# Substitutions in a minibinder against group 1 truncated hemoglobin

The target was a group 1 truncated hemoglobin from Pseudomonadota.

Target sequence: MTDKTLYERLGGAYAIATAADYLIDRLHTNATINNLNPKVKDFHSAQYKAGYKFMVTAWCIEATGGPKCYPGRDMFESHKHLSLTDYEFDVTAHEIRNTLYQLGVPPQEISEFMDIIERYRGKVLSRV

Starting binder sequence: SPLRDFVIKVLKQVLERLEQVIKRPPELFKDTMERLYELMKRILEQVLRGEISSRKDLEKLKERVVILRKILRKFLRQGKAQ

Modelled complex:
Amino acid sequence: MTDKTLYERLGGAYAIATAADYLIDRLHTNATINNLNPKVKDFHSAQYKAGYKFMVTAWCIEATGGPKCYPGRDMFESHKHLSLTDYEFDVTAHEIRNTLYQLGVPPQEISEFMDIIERYRGKVLSRV
Amino acid sequence: SPLRDFVIKVLKQVLERLEQVIKRPPELFKDTMERLYELMKRILEQVLRGEISSRKDLEKLKERVVILRKILRKFLRQGKAQ
Repeated sequence: MTDKTLYERLGGAYAIATAADYLIDRLHTNATINNLNPKVKDFHSAQYKAGYKFMVTAWCIEATGGPKCYPGRDMFESHKHLSLTDYEFDVTAHEIRNTLYQLGVPPQEISEFMDIIERYRGKVLSRV
Repeated sequence: SPLRDFVIKVLKQVLERLEQVIKRPPELFKDTMERLYELMKRILEQVLRGEISSRKDLEKLKERVVILRKILRKFLRQGKAQ
């Protein structure tokens, strides 16, 4: 590989913001998640979308090695009230992978990003 | 220095945007935005007092605040040409 961070290889803040923009739109209309988890559905309201896009973008920038810009709570604290299941995590991860694929992100960078996401499964599902 | 002046300018722009975001009706992330505002305000004060002054520290701060400005502009727009 290179000395470049995954953040840089993904195209930096603009590229990550574009991906987060598309991802959140997909997640807000994902019937599987919304039907299975009312707390997630409530969070997917139109009034929260812009803030959610900002937060996901900031998190992804930081998680991939970019500048520290995420102002929210860690993944355990921010998700512990949602009672998420493995299936709900997997549906979300699938949407993430598909978004990156559709935006033309090369397979290696997709795989590295999904590895980062997988590392947070325990915290997101409140298993830590 | 031109770097310090640029960082101060961007910090003020971020603070202005956050102030407008906080004035809107309560949202799920309002408390987080208020905390971010207070953090950026403290950082601006540190730069103005010379407590953050090395090129290395100012470059790192520049990267952080330019990104915050960009994503605030993209997602949390005030309705003007941003």

All structures and binding changes described here were predicted computationally, and none was measured.

## Step 1: K70Y

Replacing Lys70 in the binder's third helix with tyrosine gave a better predicted binder. The lysine had only grazed target Ala13 and Tyr14, whereas the new ring rested against Tyr14, probably offering it a broader nonpolar surface. Binder Lys74 lost its packing against target Asp21. This variant became the reference, the best design so far and the basis for further substitutions.

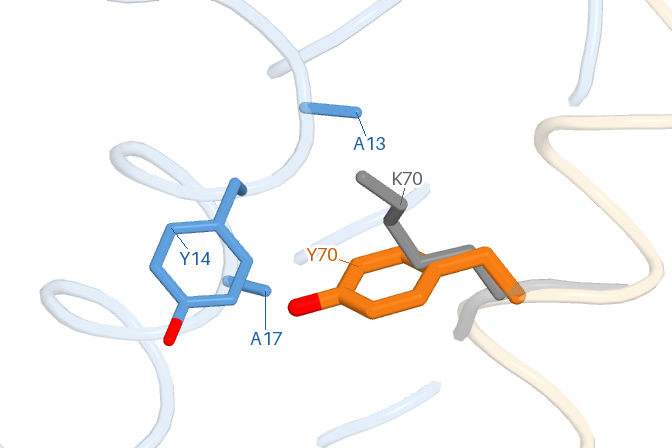
K70Y, with the old side chain in gray, the new one in orange, and target Ala13, Tyr14 and Ala17 in blue. Dashes in these pictures mark polar contacts in a single prediction; the discussion ignores those that don't recur across predictions.

## Step 2: Y70T

With threonine in place of binder Tyr70, predicted binding was weaker. The short side chain made no lasting contact with the target, and the lost packing against Tyr14 apparently outweighed new contacts made by binder Ile67 and Lys74. Tyrosine was retained.

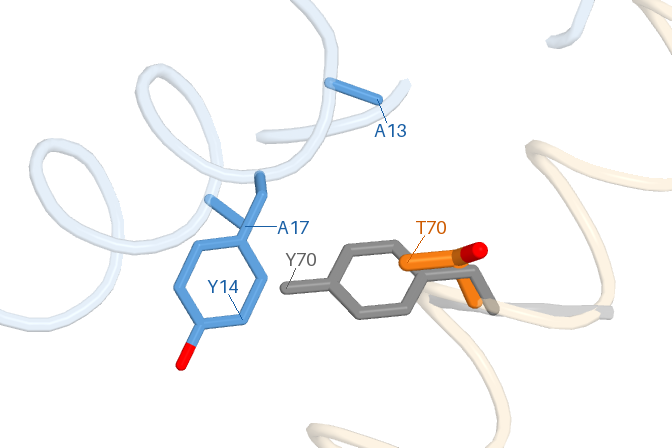
Y70T, shown with target Ala13, Tyr14 and Ala17.

## Step 3: R35K

Exchanging Arg35 in the binder's second helix for lysine left predicted binding about the same. The arginine lay near another positive charge, target Arg73, while the lysine had no steady partner. Either that repulsion mattered little or keeping a positive charge did little to relieve it. The reference kept arginine.

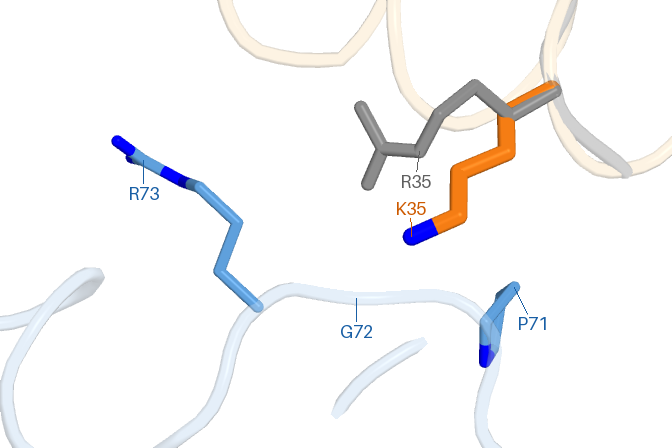
R35K, shown with target Pro71, Gly72 and Arg73.

## Step 4: Y70F

Phenylalanine at binder position 70 was comparable to tyrosine by the score. Its ring still met target Tyr14 and also touched Ala13 and Ala17. The tyrosine hydroxyl therefore seemed dispensable, although the reference did not change.

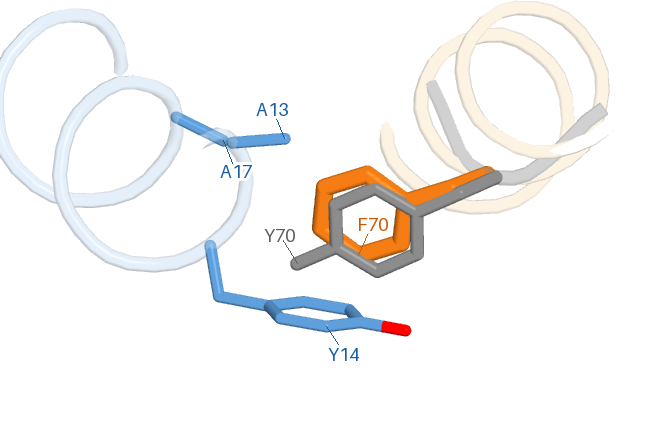
Y70F, shown with target Ala13, Tyr14 and Ala17.

## Step 5: L76M

Substituting methionine for Leu76 in the binder's third helix made little difference to predicted binding. Both side chains lay against target Ala50 and Phe54, and methionine also reached Gly51. This patch appeared to accept either nonpolar residue, and leucine stayed.

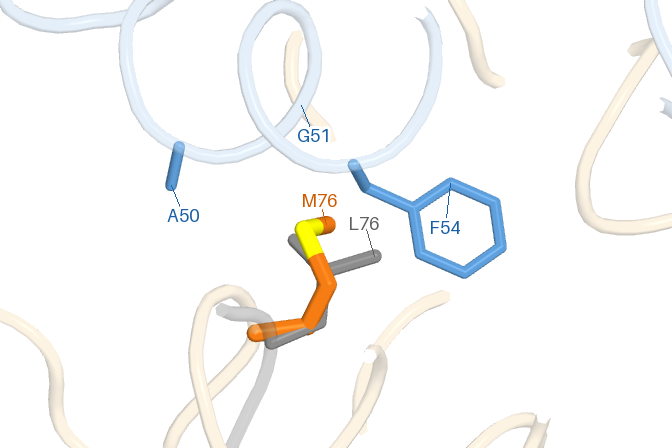
L76M, shown with target Ala50, Gly51 and Phe54.

## Step 6: K80R

Changing Lys80, late in the binder's third helix, to arginine produced a similar predicted binder. Neither residue engaged the target consistently, and the charge was conserved, so there was probably little for the substitution to alter. It was not carried forward.

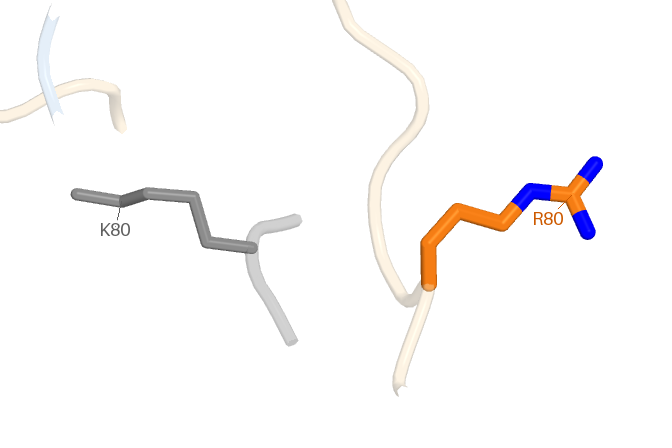
K80R, with the old binder superimposed on the new pose and no target residue near enough to draw.

## Step 7: R35F and I71Y

Binder Arg35 in the second helix became phenylalanine, and Ile71 in the third became tyrosine. The variant was far inferior by the score and was discarded. In the reference, Arg35 sat near target Arg73, and Ile71 nestled against target Phe54 and Ala58. The variant could not be placed reliably on the target, so its contacts were unknown, and this step alone could not apportion the loss.

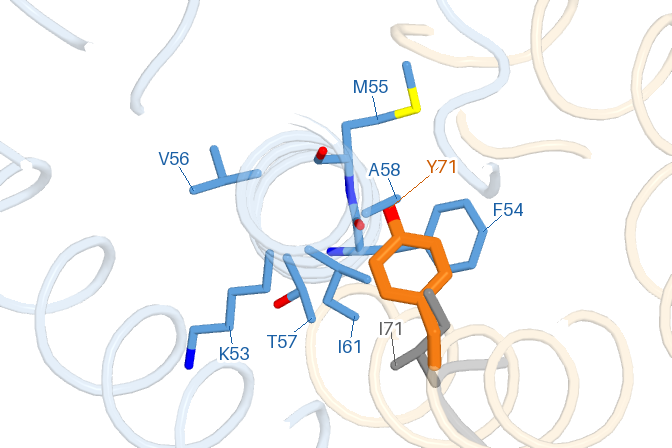
I71Y, with the variant superimposed on the earlier pose, among target residues including Phe54, Thr57, Ala58 and Ile61.

## Step 8: I71Y

On its own, I71Y also gave a far poorer predicted binder. The tyrosine kept isoleucine's contacts with target Phe54 and Ala58 and added Thr57 and Ile61, while binder Leu68 switched from target Cys69 to Phe54. A likely explanation was that the large ring and its polar hydroxyl fitted badly in a snug, mostly nonpolar site. This substitution was enough to cause a large loss without R35F, and isoleucine was kept.

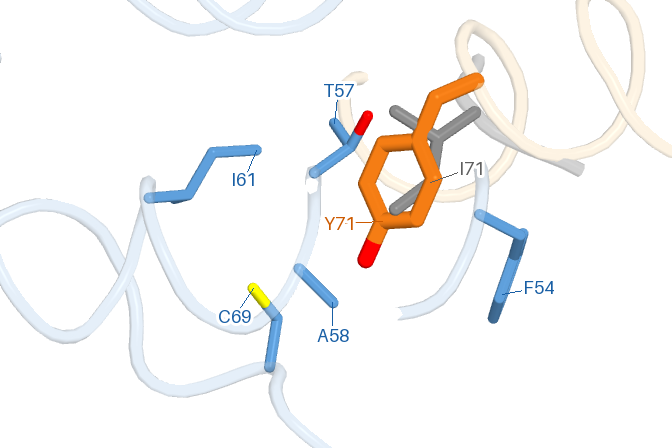
I71Y, shown with target Phe54, Thr57, Ala58, Ile61 and Cys69.

## Step 9: F75Q

Predicted binding was much weaker when glutamine replaced Phe75 in the binder's third helix. The ring had spanned target Ala17, Asp21, Lys53, Phe54 and Thr57, but glutamine reached only Lys53 and Phe54. A smaller, polar side chain presumably could not cover this surface as well. The reference kept phenylalanine.

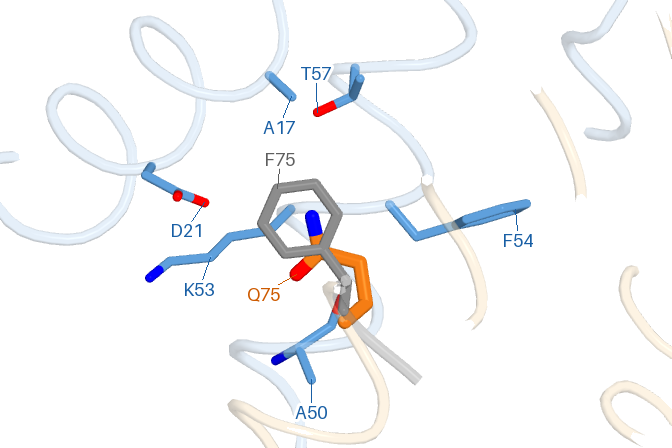
F75Q, shown with target Ala17, Asp21, Ala50, Lys53, Phe54 and Thr57.

## Step 10: R64Q

Glutamine in place of Arg64, in the binder's third helix, was roughly level with the reference by the score. It preserved the hydrogen bond to the backbone of target Lys68, while losing both the packing against that residue and the closeness of like charges. These effects may have cancelled, or each may have been small. Arginine remained.

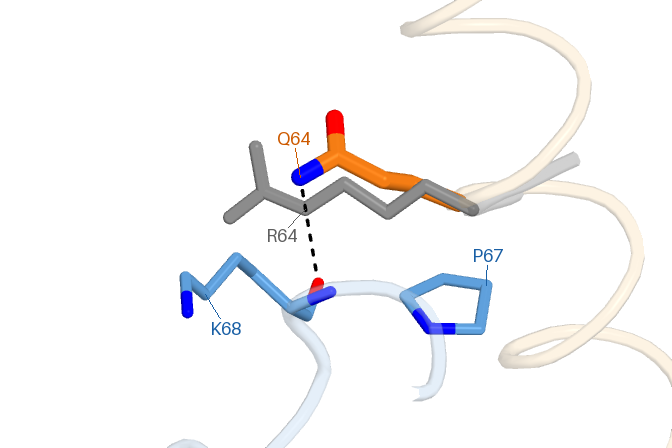
R64Q, shown with target Pro67 and Lys68.

## Step 11: Y70R

Arginine at binder position 70 made a poorer predicted binder and was not adopted. Like tyrosine, it lay against target Tyr14, and it even added a hydrogen bond to that residue. Taken with the lysine, threonine and phenylalanine results, this suggested that an aromatic ring mattered more here than length or hydrogen bonding.

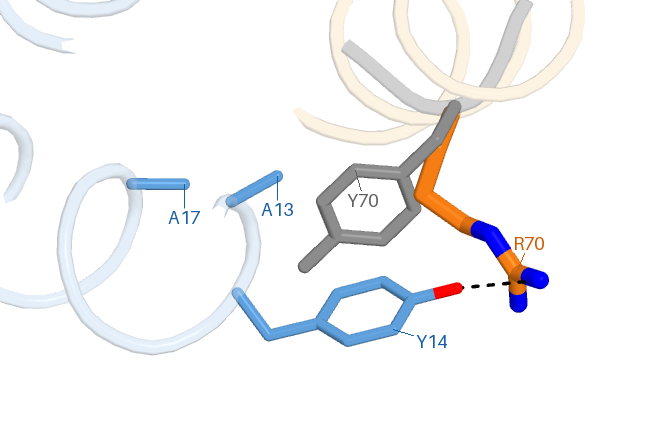
Y70R, shown with target Ala13, Tyr14 and Ala17.

## Step 12: L72E

Turning Leu72 of the binder's third helix into glutamate weakened predicted binding. Leucine had pressed against target Phe54, which glutamate scarcely reached. The loss probably reflected poorer packing and the cost of placing a charge beside a nonpolar ring. New contacts from binder Ile67 to target Ile61 and Cys69 did not compensate, and leucine was retained.

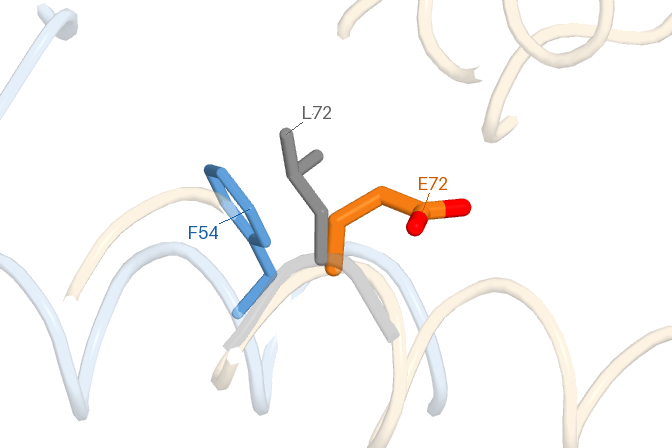
L72E, shown with target Phe54.

## Step 13: T32M and I67F

Methionine replaced Thr32 in the binder's second helix, and phenylalanine replaced Ile67 in its third. Predicted binding was far weaker, and neither was kept. Thr32 had rested on target Met55 and Pro71, and Ile67 on target Ala13 and Pro67. Both replacements were bulkier and might have crowded the interface, but no trustworthy arrangement of the complex emerged, and neither was tested alone.

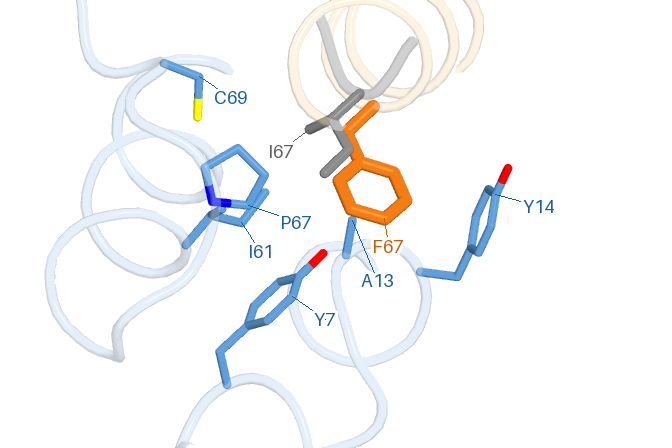
I67F, shown with target Tyr7, Ala13, Tyr14, Ile61, Pro67 and Cys69.

## Step 14: L39E and I67V

Glutamate at Leu39 in the binder's second helix, together with valine at Ile67, gave a variant that was superior by the score. Position 39 had no persistent target contact before or after. Valine kept the contacts with target Ala13 and Pro67 and added Ile61, while binder Tyr70 gained target Ala13. The smaller side chain may have let the helix settle closer, but the two substitutions were never separated. Both entered the reference.

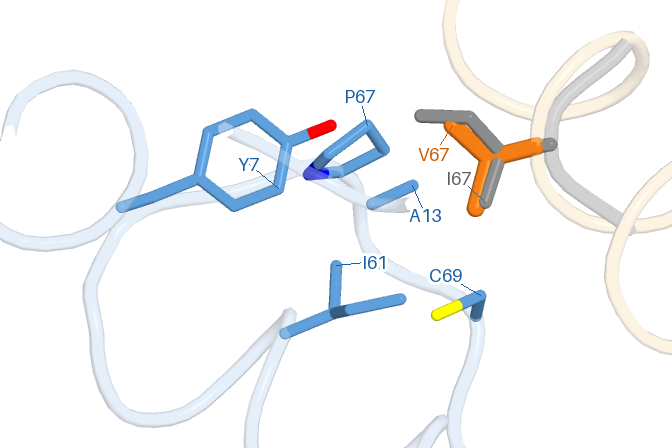
I67V, shown with target Tyr7, Ala13, Ile61, Pro67 and Cys69.

## Step 15: G79L

Predicted binding was stronger with leucine in place of Gly79 in the binder's third helix. Glycine had made no stable contact, whereas leucine leaned on target Ala50. Elsewhere, binder Pro26 gained target Gln47 and Tyr48, binder Phe29 gained Tyr48, and binder Phe75 left target Ala17 and Asp21. Added nonpolar contact, leucine's greater helix propensity and this rearrangement could all have contributed. The variant became the reference.

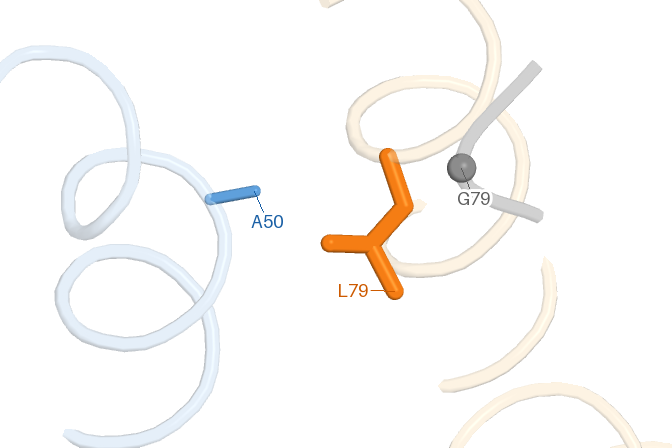
G79L, shown with target Ala50 and with the old binder superimposed on the new pose.

## Step 16: Q82Y

Tyrosine in place of the binder's terminal Gln82 left predicted binding essentially unchanged. Glutamine had touched target Gln47 and formed a hydrogen bond to its backbone. Tyrosine gave up that bond and lay against Ala46 and Gln47, apparently an even trade. Glutamine stayed.

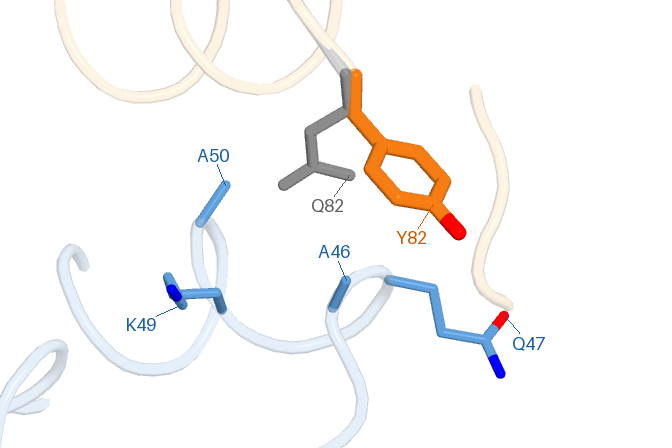
Q82Y, shown with target Ala46, Gln47, Lys49 and Ala50.

## Step 17: Q78F

Replacing Gln78 in the binder's third helix with phenylalanine gave an about equally good predicted binder. Glutamine had touched target Ala50 and hydrogen-bonded to Asp21, while the ring contacted Asp21, Ala50 and Lys53. Wider packing may have offset the lost bond, and the reference was left as it stood.

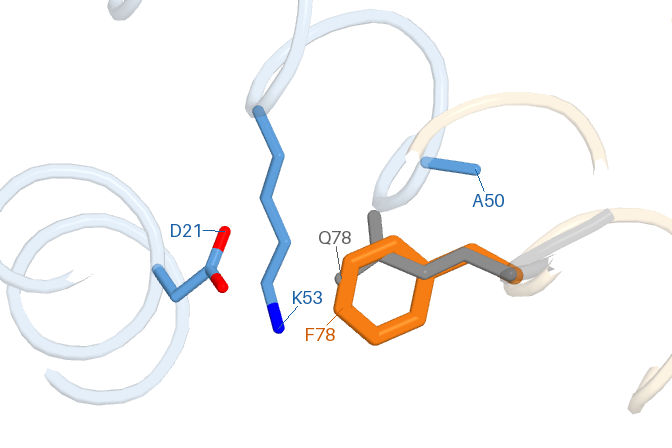
Q78F, shown with target Asp21, Ala50 and Lys53.

## The resulting design

The best design was the reference from step 15, carrying L39E, I67V, K70Y and G79L. It was a far better predicted binder than the starting sequence.

Final binder sequence: SPLRDFVIKVLKQVLERLEQVIKRPPELFKDTMERLYEEMKRILEQVLRGEISSRKDLEKLKERVVVLRYILRKFLRQLKAQ

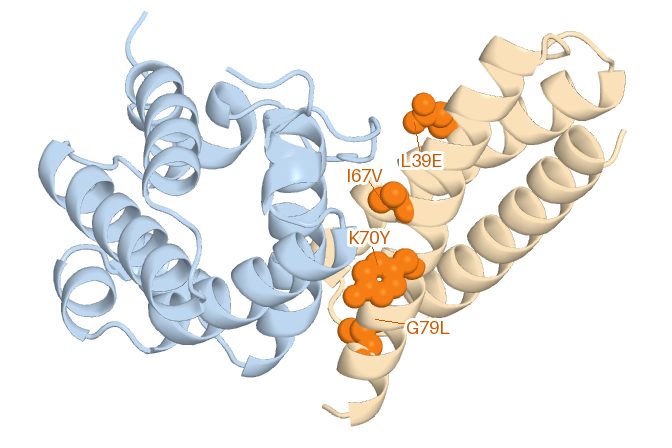
The whole final complex, with the target in pale blue, the binder in pale orange and the side chains that differ from the start as orange spheres.

## What the target wants from a binder

The predictions favored a closely fitted nonpolar core around target Phe54, with isoleucine at binder position 71, leucine at 72 and phenylalanine at 75. Flanking it, they favored an aromatic ring at 70 against target Tyr14, and leucine over glycine at 79 against target Ala50. Valine at 67 was favored in combination with glutamate at 39. Binder Leu28, Phe29, Met33 and Leu36 extended the modelled interface but were never varied.

The single substitutions tried at binder positions 35, 64, 76, 78, 80 and 82 were tolerated without clear gain. The predictions disfavored glutamate at 72, glutamine at 75, the nonaromatic residues tried at 70, bulky tyrosine at 71, and enlarging 32 and 67 together. Overall, they favored nonpolar side chains sized to the available space, and extra contacts or hydrogen bonds did not by themselves ensure stronger predicted binding.